The binder covers a mostly helical surface on a proteasome assembly chaperone family protein from a Candidatus Bathyarchaeota archaeon. Two helices present a hydrophobic patch bordered by asparagines and charged side chains, with neighboring loops and a strand at the rim.

Target sequence: MSLKFSEKTVTIEEKTLHGSICELENAVLAFFWVGEKPKLGGLSVTLPDRSSSQLLGDRGEMLSRMIGERIASGFDKIALVSTNLPMGFEGKPVLGLLNELLNDGKE

The starting design is an antibody Fv: VH: QVQLVQSGAEVKKPGASVKVSCKAFGYRFTYFIIHWVRQAPGQGLEWVGWIMPRNGKTNYAQKFQGRVTMTRDTSISTAYMELSRLRSDDTAVYYCARFNFVTESLDIWGQGTMVTVSS VL: DIQMTQSPSSVSASVGDRVTIACRASESLGSYLNWYQQRPGKAPQLLIYAISNLQSGVPSRFSGSGSGTDFTLTINSLQPEDFATYYCQQTKSDPLTFGGGTKLEIK

The two are predicted to dock like this:
């Protein structure tokens, strides 16, 4: 059995934002990056009680932690979230892509 | 199309119970919390509680604790709210609504179920 | 519990007018403030989430603003279909709470 990721992209001003999400029994993995190849960036882990730690990247990075808190709360699971985004990239498109990933899994 | 479809109107006597259903279409039922909100005639919106379909976890407003039970059946993408020991002031339209944790909002609402409690 | 206070409780206005509706919370909400529109005899519908973001399909004449404890819904160039009751709502903490509603009547 292999891990199965749901994937989506959106193009913003000729940059391609990628998002992918994989649900495990006890965790959700989510990766967001800009560019052709997948890249790790700021990496956070969040528990269902919303306590979180930044594992890689700047301690002040808000987006991966905010996404992680929402995923952990929404799934009642550990959230592992990576964001590799250019400096100054707005968070709203990333949240929009996450929303698309969550709503694409038709029952 | 993403939607929530609720069971039909109910007329009950005081002391009875009612169970309202809320069937989800067009999205992954276990990904989103279902909230229940009621509205008495001519009144505002009052939160009843929520259920997490993935695991059945619930949280109820204090005023309903002990009288409300929320359940779900993930095989048919349906949430339920049962309210017992009904009183005339439980007369209201009962809504289910999907909580979208990305937007932190109730982004999809059912059409409502009128529950009338009268002697 | 977070109390939500809406004002006014009702307002009459003409087509083309600008209408503002105020919402005040008993504590700071961060971004966890939403607005719902309820047309007569219908379920509420999400109008604005996270203070100022329009839900898909909502006309641009609607806007939201505010911060902390004070928030405003603005309708520019009022249309006949905007006759409805408007509710603010916080999602910062359970129990989720709504304002008392503002009934908008078109003259």
């Amino acid at each position: 059995m292999s891990l199965k990721f749901s994937e989506k992209t959106v193009t913003i001003e000729e940059k391609t934002l990628h998002g992918s999400i994989c649900e495990l029994e006890n965790a959700v993995l989510a990766f967001f990056w800009v560019g052709e190849k997948p890249k790790l960036g700021g990496l956070s882990v969040t528990l269902p009680d919303r306590s979180s730690s930044q594992l890689l990247g700047d301690r002040g990075e808000m987006l991966s932690r905010m996404i992680g808190e929402r995923i952990a709360s929404g799934f009642d699971k550990i959230a592992l979230v990576s964001t590799n985004l250019p400096m100054g990239f707005e968070g709203k498109p990333v949240l929009g892509l996450l929303n698309e990933l969550l709503n694409d899994g038709k029952e | 199309q993403v939607q929530l479809v609720q069971s039909g109107a109910e007329v009950k006597k005081p002391g009875a119970s009612v169970k309202v259903s809320c069937k989800a279409f067009g999205y992954r039922f276990t990904y989103f919390i279902i909230h229940w909100v009621r509205q008495a005639p001519g009144q505002g919106l009052e939160w009843v509680g929520w259920i997490m379909p993935r695991n059945g976890k619930t949280n109820y407003a204090q005023k309903f604790q002990g009288r409300v039970t929320m359940t779900r059946d993930t095989s048919i993408s349906t949430a339920y709210m049962e309210l017992s020991r009904l009183r005339s002031d439980d007369t209201a339209v009962y809504y289910c609504a999907r909580f979208n944790f990305v937007t932190e909002s109730l982004d999809i609402w059912g059409q409502g179920t009128m529950v009338t409690v009268s002697s | 519990d977070i109390q939500m206070t809406q004002s006014p409780s009702s307002v009459s206005a003409s087509v083309g007018d600008r209408v503002t509706i105020a919402c005040r919370a008993s504590e700071s909400l961060g971004s966890y403030l939403n607005w719902y529109q309820q047309r007569p005899g219908k379920a509420p519908q999400l109008l604005i989430y996270a203070i100022s973001n329009l839900q898909s399909g909502v006309p641009s004449r609607f806007s939201g603003s505010g911060s902390g404890t004070d928030f405003t819904l603005t309708i520019n160039s009022l249309q006949p279909e905007d006759f409805a009751t408007y509710y603010c709502q916080q999602t910062k903490s359970d129990p989720l709470t709504f304002g008392g509603g503002t009934k908008l009547e078109i003259k």

All structures and binding outcomes here are computed from models of the complex, and none is measured. Binder residues carry the prefix H: for the heavy chain or L: for the light chain, and target residues have no prefix. Numbering runs sequentially along each chain.

CDR-H3 lies across the helices, reaching R70 through F75 on one and L95 through N103 on the other. CDR-H1 rests against F75 and L102, CDR-H2 meets the region around D76, and CDR-L2 reaches K92. Each round makes one or two substitutions in the template, the best design so far, and is judged against it.

## Round 1: H:N100Y

H:N100 in CDR-H3 hydrogen-bonds to N99 and is replaced with tyrosine. Computed binding goes down sharply, and the template stays. The variant cannot be placed on the target with confidence. A plausible explanation is that a large ring does not fit where a short amide meets the helix.

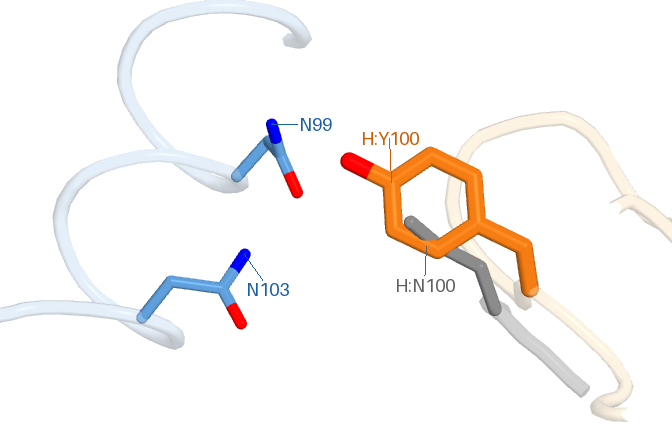
H:N100Y, with the old side chain in gray, the new one in orange, and target residues N99 and N103 in blue. Throughout, dashed lines are the polar contacts of just the one model drawn; the text follows the consensus of the predictions, so the two can differ.

## Round 2: H:R28K

H:R28 in CDR-H1 only grazes K106 and E107 at the target's C terminus. Changing it to lysine is predicted to be neutral, so arginine is retained. The lysine makes no lasting contact, which suggests that these glancing touches matter little here, or that keeping a positive charge is enough.

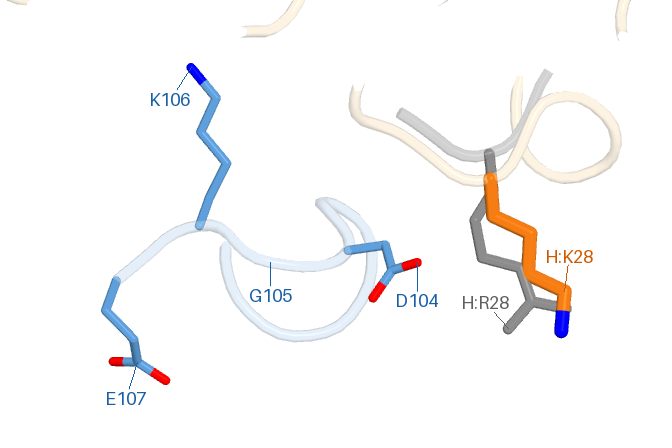
H:R28K beside target residues D104 through E107.

## Round 3: H:R28N/H:F101Y

Asparagine replaces H:R28, next to K106 and E107, while tyrosine replaces H:F101, which nestles against R70, I71, G74, F75 and L102. The pair is predicted to be deleterious and is dropped. H:N28 lies against G105 and forms a hydrogen bond to it, backbone to backbone, but H:Y101 keeps only the G74 contact. Lost hydrophobic packing is a likely cost, although the two effects cannot be separated.

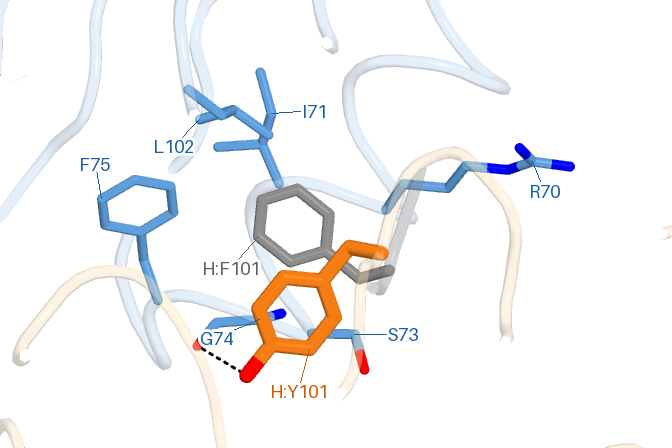
H:F101Y with target residues R70, I71, G74, F75 and L102.

## Round 4: H:F101H

The same phenylalanine, spanning the patch from R70 to L102, now becomes histidine. Computed binding holds about level, and the template is unchanged. The smaller ring touches G74 and F75, and H:E104 loses its salt bridge with R70. The contacts do not explain why these losses are tolerated.

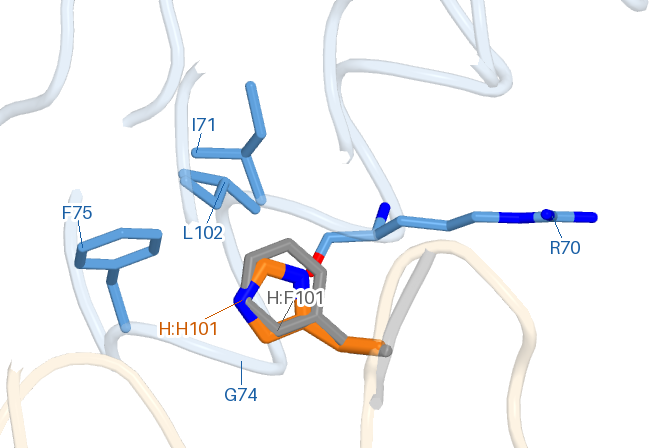
H:F101H among target residues R70, I71, G74, F75 and L102.

## Round 5: H:R98S

H:R98, at the base of CDR-H3, hydrogen-bonds to N103. With serine in its place, computed binding drops steeply and the variant is discarded. No reliable bound arrangement emerges. Serine is probably too short to reach N103, and arginine may also help shape the loop.

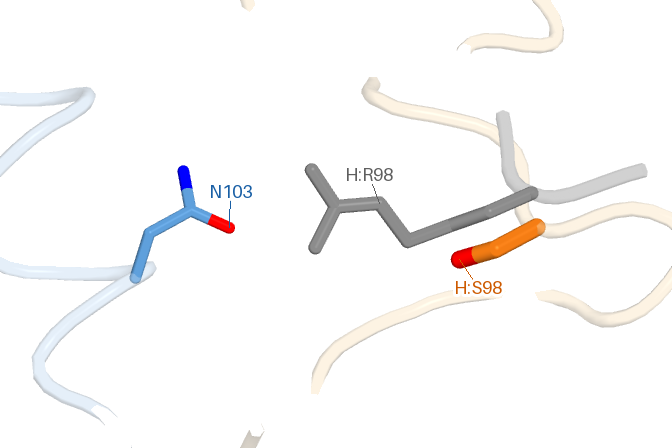
H:R98S opposite target residue N103.

## Round 6: H:K57Y

Tyrosine is substituted for H:K57, a CDR-H2 residue in marginal contact with D76. The change is predicted to be deleterious, so lysine stays. Tyrosine touches D76 just as lightly. The difference may be electrostatic, since a lysine can attract a carboxylate without close contact.

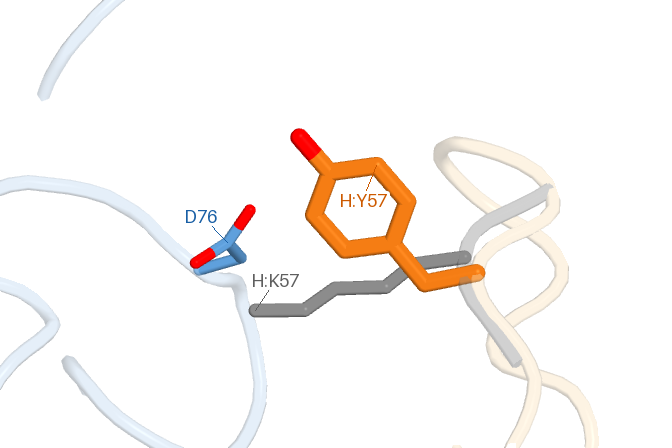
H:K57Y near target residue D76.

## Round 7: H:R54N

H:R54 in CDR-H2 forms a salt bridge with E23 and lies against F75 and the similarly charged K77. When it becomes asparagine, computed binding goes up, and this variant is the new template. H:N54 hydrogen-bonds to the backbone of F75. That bond, along with relief from repulsion by K77, appears to outweigh the lost salt bridge.

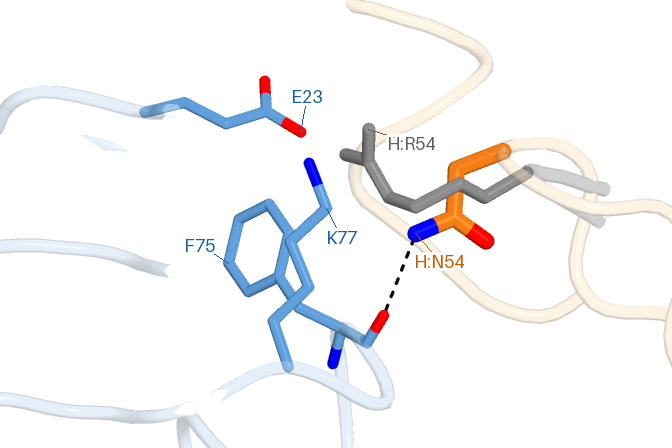
H:R54N with target residues E23, F75 and K77.

## Round 8: H:N55P/H:F101W

Proline replaces H:N55, a hydrogen-bond partner of D76, and tryptophan replaces H:F101 on the hydrophobic patch. Together they are predicted to be strongly deleterious, and neither is kept. Tryptophan contacts the same five residues as phenylalanine, but proline only brushes D76, and H:N54 loses its bond to F75. Disruption of CDR-H2 is a reasonable inference, though the larger ring may also contribute.

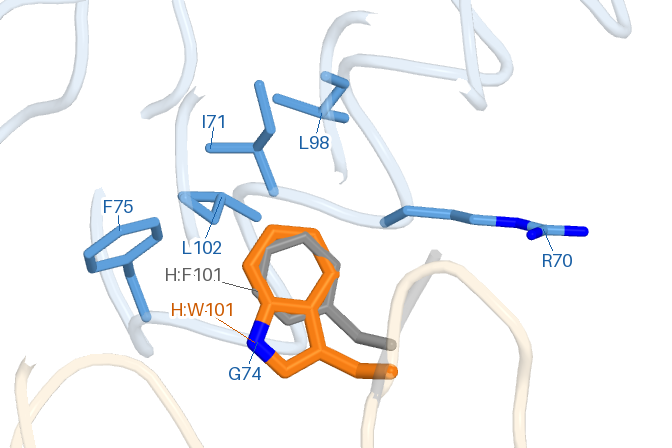
H:F101W with target residues R70, I71, G74, F75, L98 and L102.

## Round 9: H:V102A/L:N53D

H:V102 contacts L95, L98 and N99 and makes a backbone hydrogen bond to R70, while L:N53 hydrogen-bonds to K92. They become alanine and aspartate, respectively. The combination is predicted to be beneficial, and both enter the template.

Alanine gives up only the L95 contact, L:D53 forms a salt bridge with K92, and H:E104 gains packing against R70. The new charge pair may help, as may an easier fit for CDR-H3, but neither substitution is tested alone.

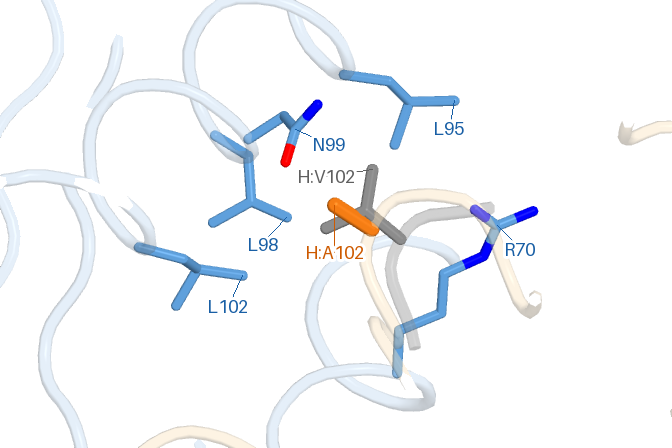
H:V102A facing target residues R70, L95, L98, N99 and L102.

## Round 10: H:T103I

H:T103, which skims R70 and N99, is exchanged for isoleucine. Computed binding is essentially unchanged, and threonine remains. Isoleucine is equally peripheral, so its added hydrophobicity probably goes unused. Elsewhere, H:S77 gains a hydrogen bond to E107, while H:R28 loses one that it makes to the K106 backbone in this template.

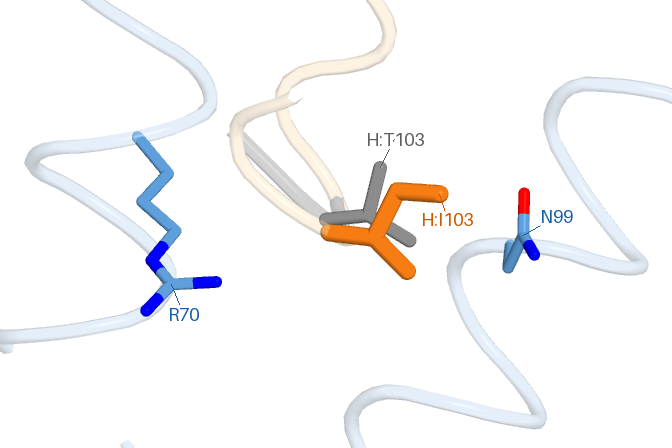
H:T103I near target residues R70 and N99.

## Round 11: H:R98H

Histidine takes the place of H:R98, the hydrogen-bond partner of N103. Computed binding goes down by a large margin, and the template stands. Histidine finds no stable contact, and the bond from H:R28 to K106 also disappears. Together with the serine result, this suggests that the position needs arginine's reach, its charge, or both.

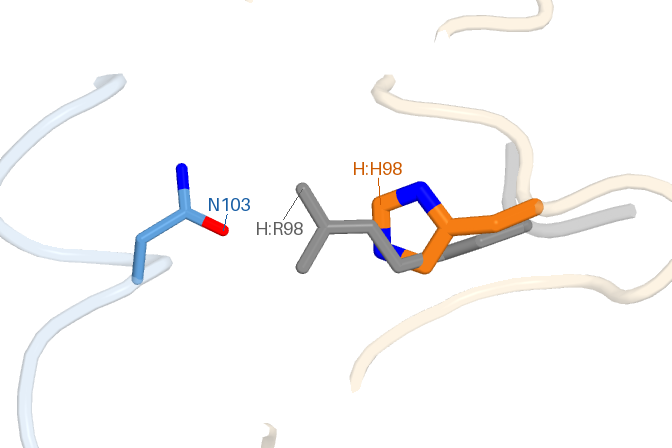
H:R98H opposite target residue N103.

## Round 12: H:M52S/H:A102M

H:M52, which rests on D76, becomes serine. H:A102, which touches L98 and N99 and bonds to R70 through the backbone, becomes methionine. This pair is predicted to be highly deleterious and is set aside. The model gives no dependable placement for the binder. Methionine may crowd the helix, serine may leave a gap at D76, or both may happen.

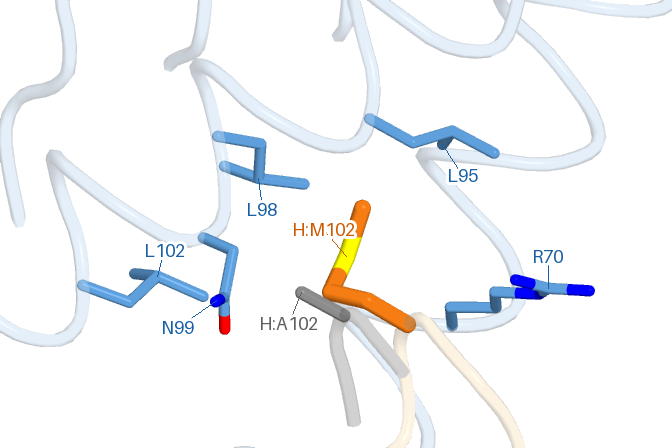
H:A102M with target residues R70, L95, L98, N99 and L102.

## Round 13: H:F32L/H:N100S

Leucine replaces H:F32, which sits against L102, and serine replaces H:N100, which hydrogen-bonds to N99. Computed binding goes down, so both original residues stay. Each interaction survives in the variant, leaving the decline without an evident cause. One or both of the smaller side chains may fill the interface less well.

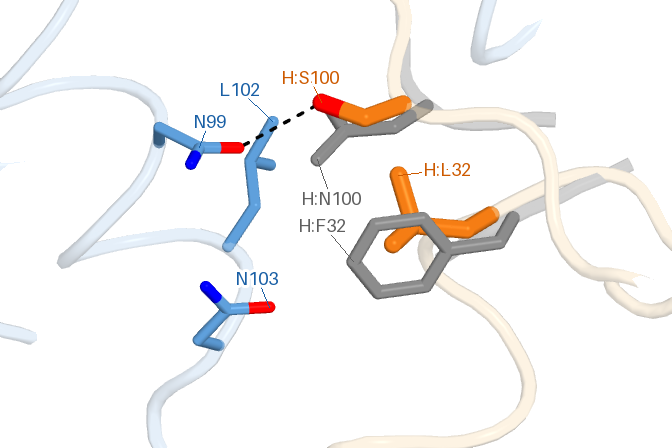
H:F32L/H:N100S beside target residues N99, L102 and N103.

## Round 14: H:R28L

In the current template, H:R28 lies along K106 and hydrogen-bonds to its backbone. Leucine here is predicted to be strongly deleterious and is not adopted. The variant's binding geometry is uncertain. Since lysine is tolerated in an earlier template, a long, positively charged side chain may suit this edge, near the acidic D104 and E107, better than a hydrophobic one.

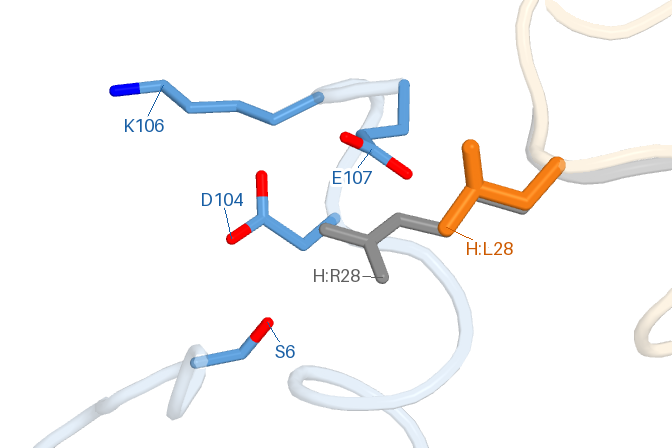
H:R28L, overlaid on the template's pose, with target residues S6, D104, K106 and E107.

## Round 15: H:N54P

H:N54, bonded to the F75 backbone, is changed to proline. Computed binding falls, and asparagine is kept. Proline has no persistent contact with the target. It cannot donate a hydrogen bond and it restricts the loop's backbone, either of which could account for the loss.

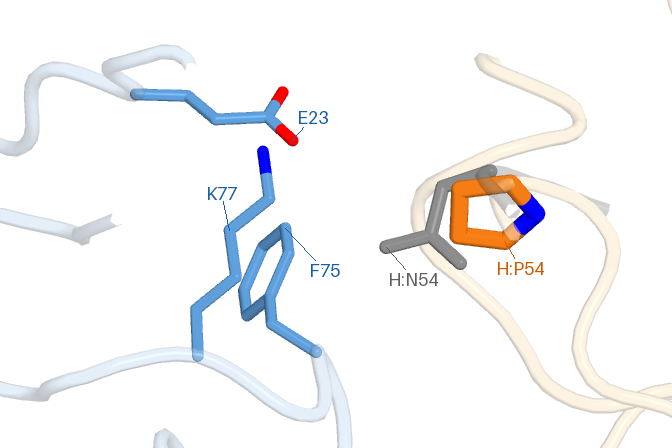
H:N54P with target residues E23, F75 and K77.

## Round 16: H:F101R

Arginine replaces H:F101 amid R70, I71, G74, F75 and L102. The substitution is predicted to be neutral, and the template keeps phenylalanine. H:R101 lies against R70, S73 and G74, with a hydrogen bond to S73 and a backbone hydrogen bond to R70. These polar gains may offset the lost hydrophobic contacts and the nearby positive charge of the target's R50.

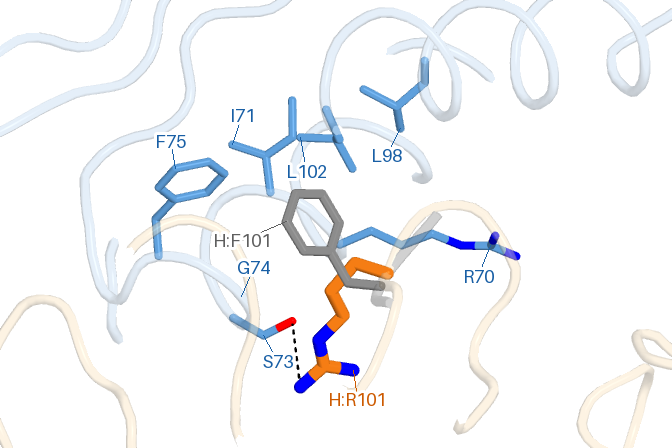
H:F101R among target residues R70, S73, G74, F75 and L102.

## Round 17: H:I33H

H:I33 in CDR-H1 makes only faint contact with S73 and G74. With histidine there, computed binding goes up, and the variant becomes the template. H:H33 settles on G74 and hydrogen-bonds to its backbone. H:F32 also gains contact with N103, while H:E104 loses its salt bridge with R70. Glycine leaves its backbone accessible, which probably suits a flat ring that can both pack and donate a hydrogen bond.

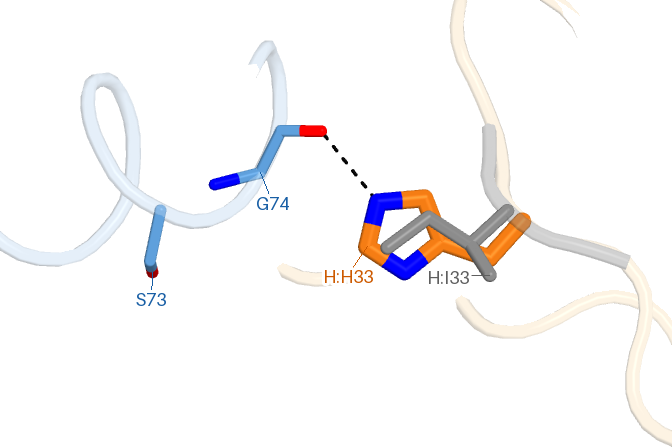
H:I33H beside target residues S73 and G74.

## Round 18: H:T103Y

Tyrosine replaces H:T103, still on the fringe of R70 and N99. Computed binding shows no clear change, so the template is retained. The ring reaches L95, G96 and N99, but H:F32 loses its contact with N103. The gain and the loss may roughly cancel.

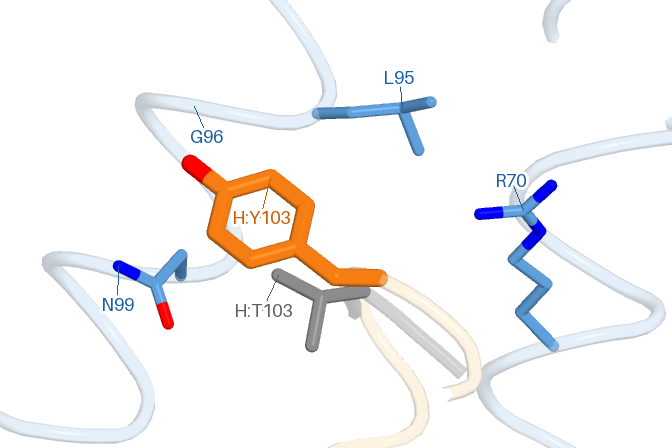
H:T103Y with target residues R70, L95, G96 and N99.

## The resulting design

The best design is the template from round 17, carrying H:I33H/H:R54N/H:V102A/L:N53D. Its predicted binding is far better than that of the starting design, and its interface is modeled with confidence.

Final sequence: VH: QVQLVQSGAEVKKPGASVKVSCKAFGYRFTYFHIHWVRQAPGQGLEWVGWIMPNNGKTNYAQKFQGRVTMTRDTSISTAYMELSRLRSDDTAVYYCARFNFATESLDIWGQGTMVTVSS VL: DIQMTQSPSSVSASVGDRVTIACRASESLGSYLNWYQQRPGKAPQLLIYAISDLQSGVPSRFSGSGSGTDFTLTINSLQPEDFATYYCQQTKSDPLTFGGGTKLEIK

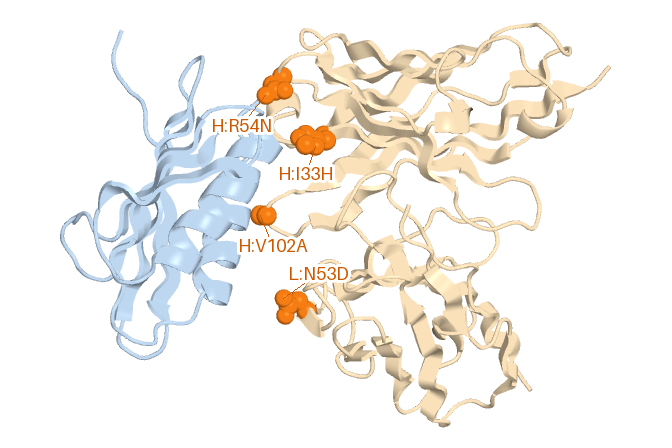
The final complex, with the target in pale blue, the binder in pale orange, and side chains that differ from the start as orange spheres.

## What this target wants from a binder

The predictions favor a covered hydrophobic patch surrounded by well-matched polar partners. Along the helix bearing N99 and N103, they favor asparagine at H:100 and arginine at H:98, each supplying a hydrogen bond. The aromatic H:Y31, H:F32 and H:F101 cover the area around F75 and L102, although H:101 also accepts histidine or arginine. A small alanine at H:102 and an aspartate at L:53, opposite K92, are favored as a pair.

Around G74 and F75, the preferred side chains bond to the target's backbone: histidine at H:33 and asparagine at H:54. Next to them, D76 receives packing from H:M52, a hydrogen bond from H:N55 and, in the final model, a salt bridge from H:K57. Near the C terminus, H:28 is best kept basic. Larger side chains at H:103 bring no predicted gain.

The predictions argue against shortening H:R98, placing tyrosine at H:100 or H:57, putting leucine at H:28, and using proline or arginine at H:54. Proline at H:55, tyrosine or tryptophan at H:101, methionine at H:102, and smaller residues at H:32, H:52 or H:100 also call for caution, although the evidence against them comes only from paired substitutions.